Side-chain requirements of a minibinder for a Nitrospirillum protein

The chemical problem at this site was to cover aliphatic and aromatic side chains, spread over helix and strand, while accommodating the charged groups beside them. The target was a polymerase beta nucleotidyltransferase domain-containing protein from Nitrospirillum. All structures and binding effects described here were computed, not measured in the laboratory.

Target sequence: MNRVEHDNTRLASVTQAIWALVDKLAPRRIYMTASSSDEPGSFDWDFFIVLDNDASRRLWDGTFAENVLSGLGIRSQVTVAGVDDFRSALQVPHSLAAQVVEEGHLVFASRQHQHQEPPAHRLSA

Starting binder sequence: SLEEAFALDLPENAKRQFPGLAFLPELIFKERGIEGEEERAALYRQLRSHVEEGYERLEARRAR

The 64-residue binder met the target through its second and third helices. Each step introduced one or two substitutions into the parent, the best design up to that point, and was judged against it.

1. According to the prediction, Phe23→Lys + Ile28→Gln made the binder far worse at holding the target. In the parent's second helix, Phe23 lay against target Met32, Trp45, His105 and Val107, and Ile28 against target Asp7 and Leu11. The variant could not be placed reliably. Polar groups probably suited these surfaces poorly, although the two effects could not be separated.

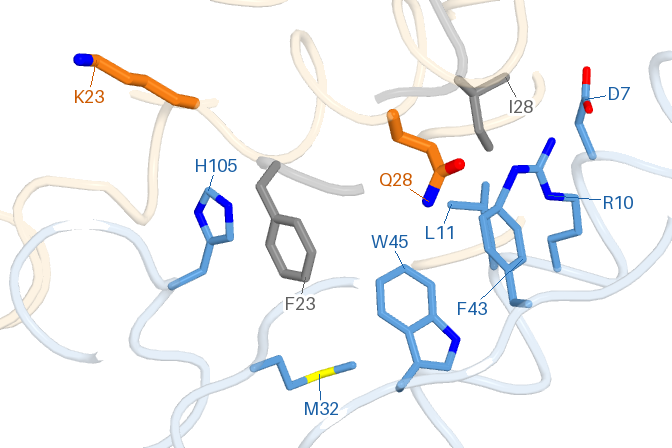
Phe23→Lys + Ile28→Gln is overlaid on the parent's pose, with old side chains in gray, new ones in orange, and target residues, including Leu11 and Trp45, in blue. Each close-up shows one of several predicted models, with close polar atoms joined by dashes; the discussion ignores those that don't recur across predictions.

2. According to the structural model, Glu52→Leu increased binding to the target, and it was carried forward. Neither side chain at this third-helix position touched the target consistently. Elsewhere, binder Arg32 gained packing against target Arg3 and lost a hydrogen bond to target His6, an exchange that did not clearly explain the improvement.

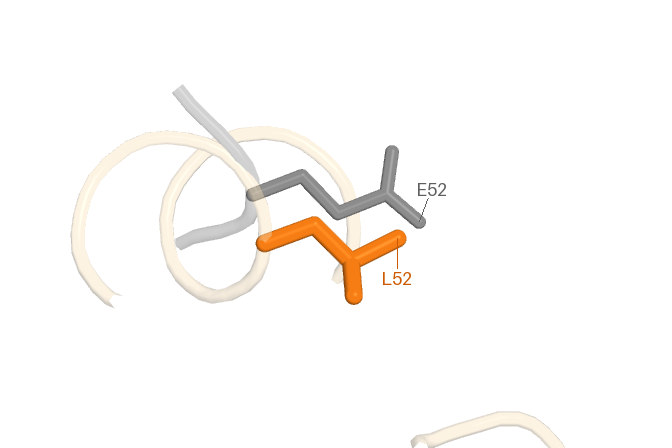
Glu52→Leu is shown with no target residue near enough to be drawn.

3. The predicted effect of Phe18→Ile was to weaken binding. The binder's ring had rested on target Ile18 and Phe108, whereas its replacement met target Trp19. Three binder leucines gained contacts, but these apparently did not compensate for the broad aromatic face.

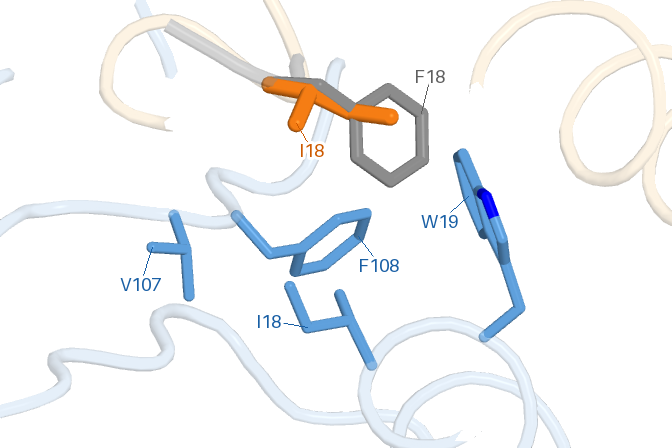
Phe18→Ile is shown with target Ile18, Trp19, Val107 and Phe108.

4. The Ile28→Asp form of the binder was predicted to grip the target far less tightly. Isoleucine had covered target Asp7 and Leu11, and with aspartate no dependable complex emerged. A carboxylate here would plausibly repel the former and offer little nonpolar surface to the latter, consistent with the loss in step 1, which also made this position polar.

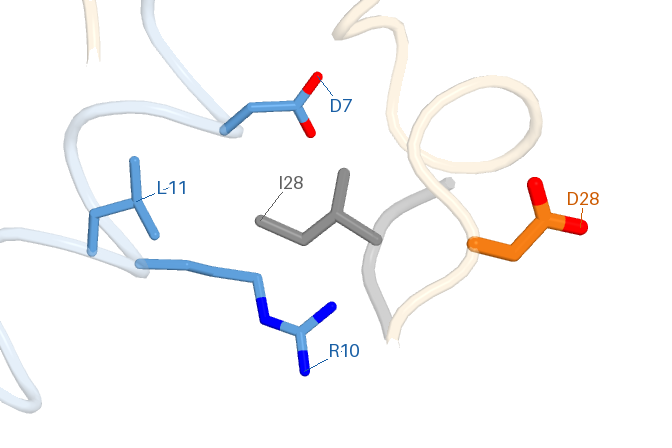
Ile28→Asp is overlaid on the parent's pose beside target Asp7, Arg10 and Leu11.

5. For Arg62→Tyr, the computed call was that binding stayed about flat. Tyrosine packed against target Arg111, removing a close approach of two positive charges, but binder Arg16 lost its backbone hydrogen bond to target Gln114. The effects may have cancelled, and the parent was retained.

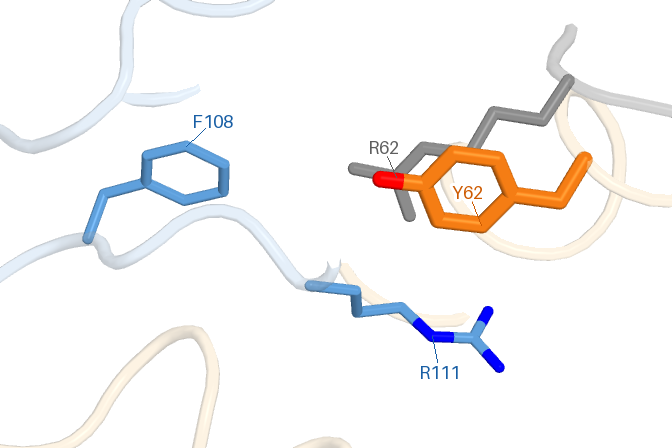
Arg62→Tyr is shown with target Phe108 and Arg111.

6. The Glu31→Asn variant probably bound the target worse, as modelled. Binder Glu31 had formed a salt bridge with target Arg10, while the shorter, neutral asparagine found no lasting partner. This suggested that charge, reach or both mattered at this point in the second helix.

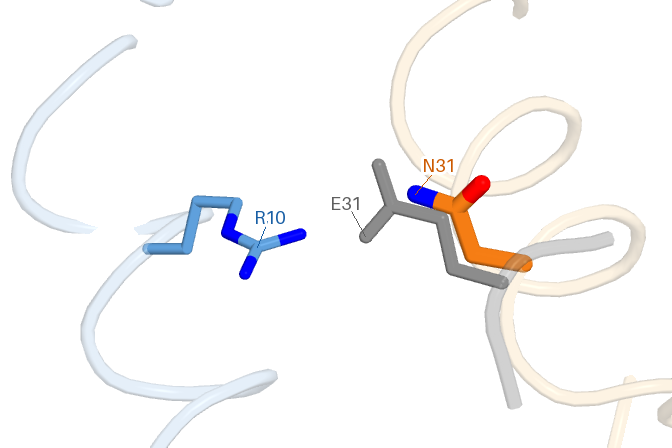
Glu31→Asn is shown with target Arg10.

7. According to the prediction, Glu39→Arg made the binder worse at holding the target. The third-helix glutamate had made no persistent contact, and arginine only grazed target Val4. Binder Leu47 gained packing, while binder Phe18 and Arg32 lost theirs with target Ile18 and Arg3, respectively, so the cost may have been indirect.

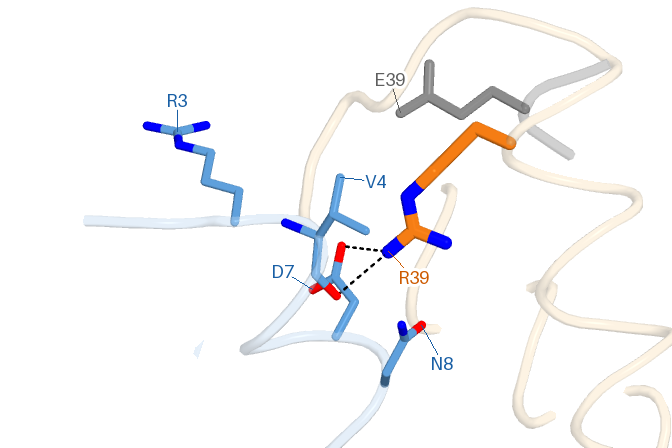
Glu39→Arg is shown with target Arg3, Val4, Asp7 and Asn8.

8. According to the structural model, Arg62→Lys left binding essentially unaffected, and it was not kept. Unlike arginine, lysine did not stay near target Arg111, but binder Glu59 lost its salt bridge to that residue. Together with step 5, this implied a tolerant position near the binder's end.

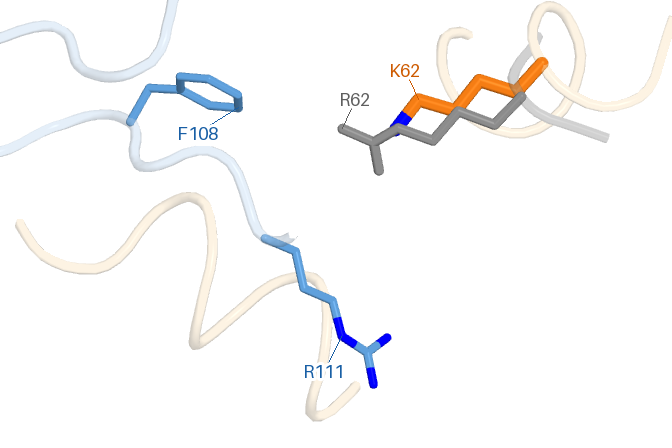
Arg62→Lys is shown with target Phe108 and Arg111.

9. What Pro25→Phe did to predicted binding was weaken it greatly. Proline had only brushed target Leu11, and phenylalanine made no stable contact. Despite new packing on target Phe108, binder Leu21 and Leu24 parted from target Val107 and Val14, respectively, and the hydrogen bond to target Gln114 disappeared. Proline's constrained backbone may have shaped the second helix to present those leucines.

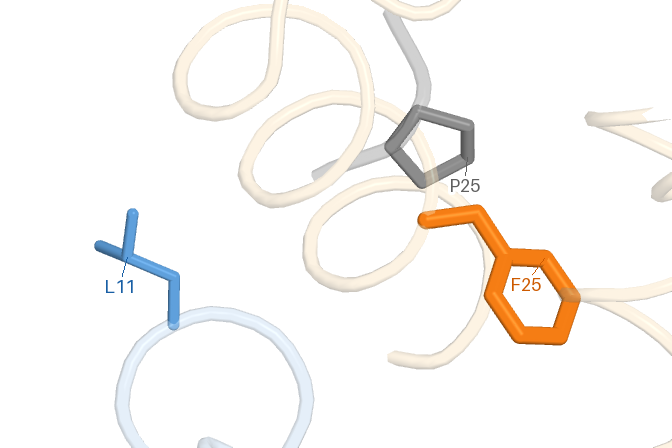
Pro25→Phe is shown with target Leu11.

10. The Asn13→Glu + Pro19→Ile form was predicted to grip the target more tightly, and it became the parent. Binder Asn13 had scarcely reached target Arg111, whereas glutamate packed against target Phe108 and Arg111 and hydrogen-bonded to the latter's backbone. Binder position 19 gave up its contact with target Leu106, while binder Arg16 left target Gln114 for Leu106, Phe108 and Ala109. Binder Gln17 also lost its backbone bond to target Ala109. Neither substitution could be credited alone for this rearrangement.

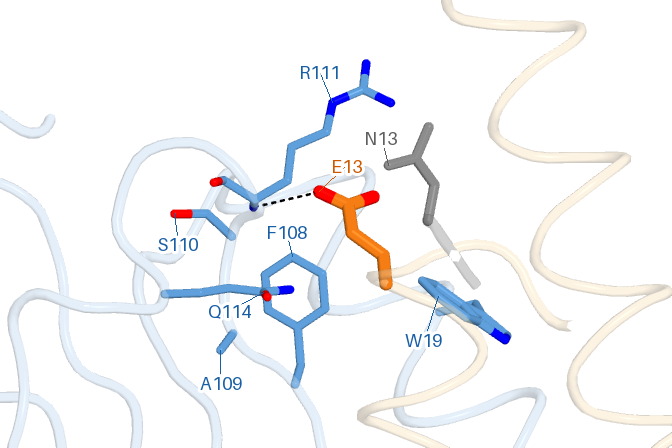
Asn13→Glu is shown near target Phe108, Ala109 and Arg111, with the old binder overlaid on the new pose.

11. For Gln17→Tyr + Glu31→Ala, the computed call was that binding went down. Glutamine had contacted target Ile18 and Trp19, hydrogen-bonding to the latter; tyrosine lay against target Trp19 and Phe108 without that bond. Alanine abolished the salt bridge to target Arg10, although binder Glu13 gained one to target Arg111. Step 6 made the lost bridge a plausible cause, leaving tyrosine's own effect unresolved.

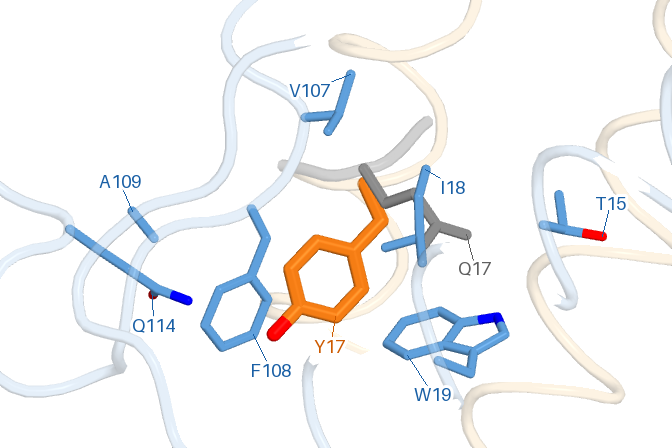
Gln17→Tyr is shown with target Ile18, Trp19 and Phe108.

12. The Leu27→Trp variant probably bound the target worse, by the computed estimate. Leucine had leaned on target Trp45, and tryptophan additionally reached target Arg10, Phe43 and Asp44. However, binder Glu13 and Arg16 lost contacts acquired in step 10, while others formed nearby. The bulky ring may have altered how the helix sat.

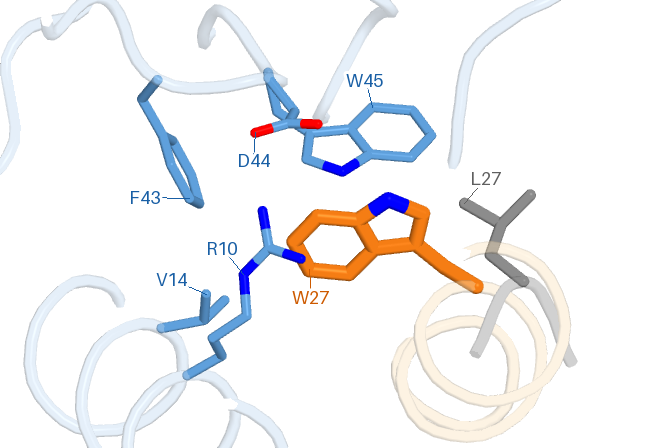
Leu27→Trp is shown with target Arg10, Phe43, Asp44 and Trp45.

13. According to the prediction, Phe23→Ile made the binder far worse at holding the target. Phenylalanine had spanned target Trp45 and His105, but isoleucine retained only His105, and contacts earlier in the binder helix shifted. Since isoleucine is also nonpolar, the position appeared to need the ring's size or flatness, a reading compatible with step 1.

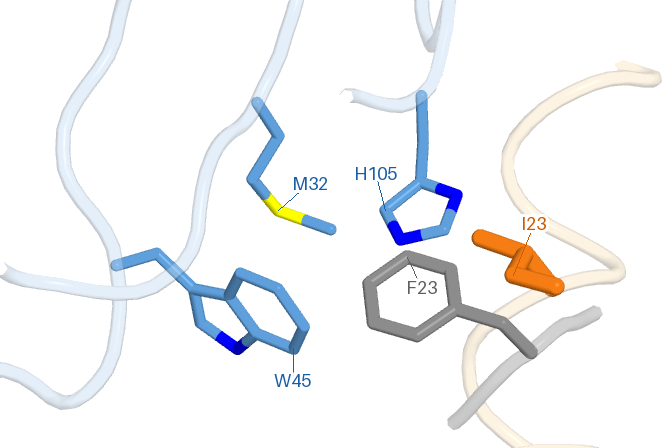
Phe23→Ile is shown with target Met32, Trp45 and His105.

14. According to the structural model, Arg32→Gln left binding about the same, and the parent stood. Arginine had formed a salt bridge with target Asp7 while lying near the like charge of target Arg3. Glutamine hydrogen-bonded to both, although binder Leu27 slipped off target Trp45. Relief of repulsion may have balanced the lost interactions.

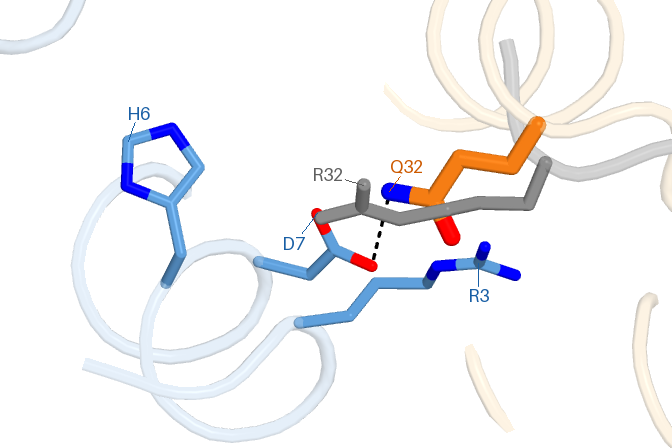
Arg32→Gln is shown with target Arg3, His6 and Asp7.

15. The Leu21→Arg form was expected to grip the target far less tightly. Leucine had nestled among target Val14, Ile18, Met32 and Val107, where helix met strands, and the variant yielded no trustworthy bound arrangement. The likely cause was the cost of burying a long, charged side chain in nonpolar surroundings.

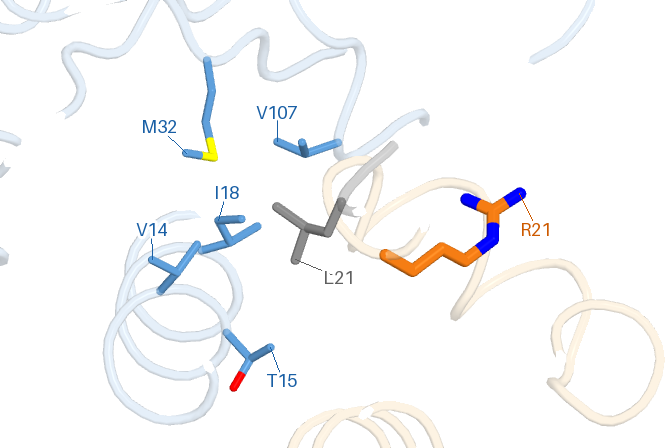
Leu21→Arg is overlaid on the parent's pose among target Val14, Ile18, Met32 and Val107.

16. The Gln17→Val variant was predicted to bind the target better, and it was kept. Valine gave up the hydrogen bond to target Trp19, preserved packing on target Ile18 and Trp19, and added target Phe108. Binder Val51 gained contact with target Thr15, and binder Arg16 exchanged strand packing for a hydrogen bond to target Gln114. A compact nonpolar group seemed to suit this patch, even though binder Glu13 lost its bond to the target backbone.

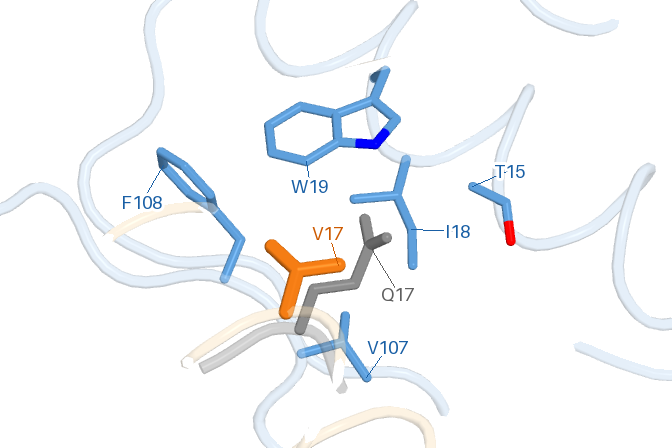
Gln17→Val is shown with target Ile18, Trp19 and Phe108.

The best design overall carried Asn13→Glu + Gln17→Val + Pro19→Ile + Glu52→Leu. It was predicted to bind far better than the starting design, with a confidently modelled interface.

Final binder sequence: SLEEAFALDLPEEAKRVFIGLAFLPELIFKERGIEGEEERAALYRQLRSHVLEGYERLEARRAR

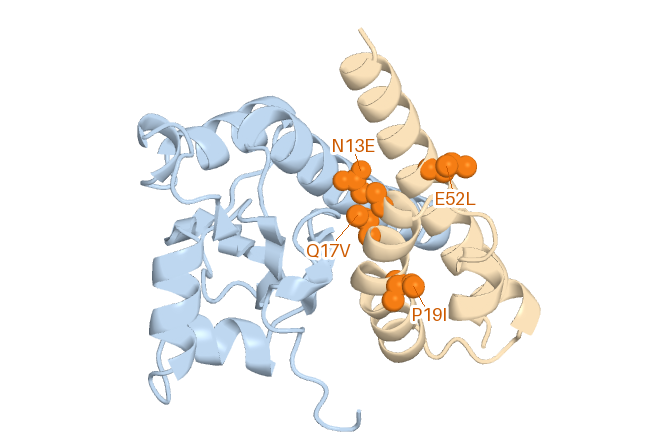
The whole final complex is shown with the target in pale blue, the binder in pale orange, and side chains that differ from the start as orange spheres.

Taken together, the predictions favored a nonpolar face on the binder's second helix: leucine at 21 against target Val14 and Val107, an aromatic ring at 23 against target Trp45 and His105, and isoleucine at 28 against target Leu11. They also favored compact valine at 17, an acid at 31 to pair with target Arg10, and retention of binder Phe18 and Pro25. Binder Glu13 and Ile19 were supported only as a pair, and Leu52 without a clear mechanism. The third helix added contacts through binder His50, Tyr55, Leu58 and Arg61, whose importance went untested, while positions 32 and 62 tolerated the replacements tried. The predictions argued against charge at binder positions 21 and 28, loss of the ring at 23, extra bulk at 27, a neutral residue at 31 and arginine at 39.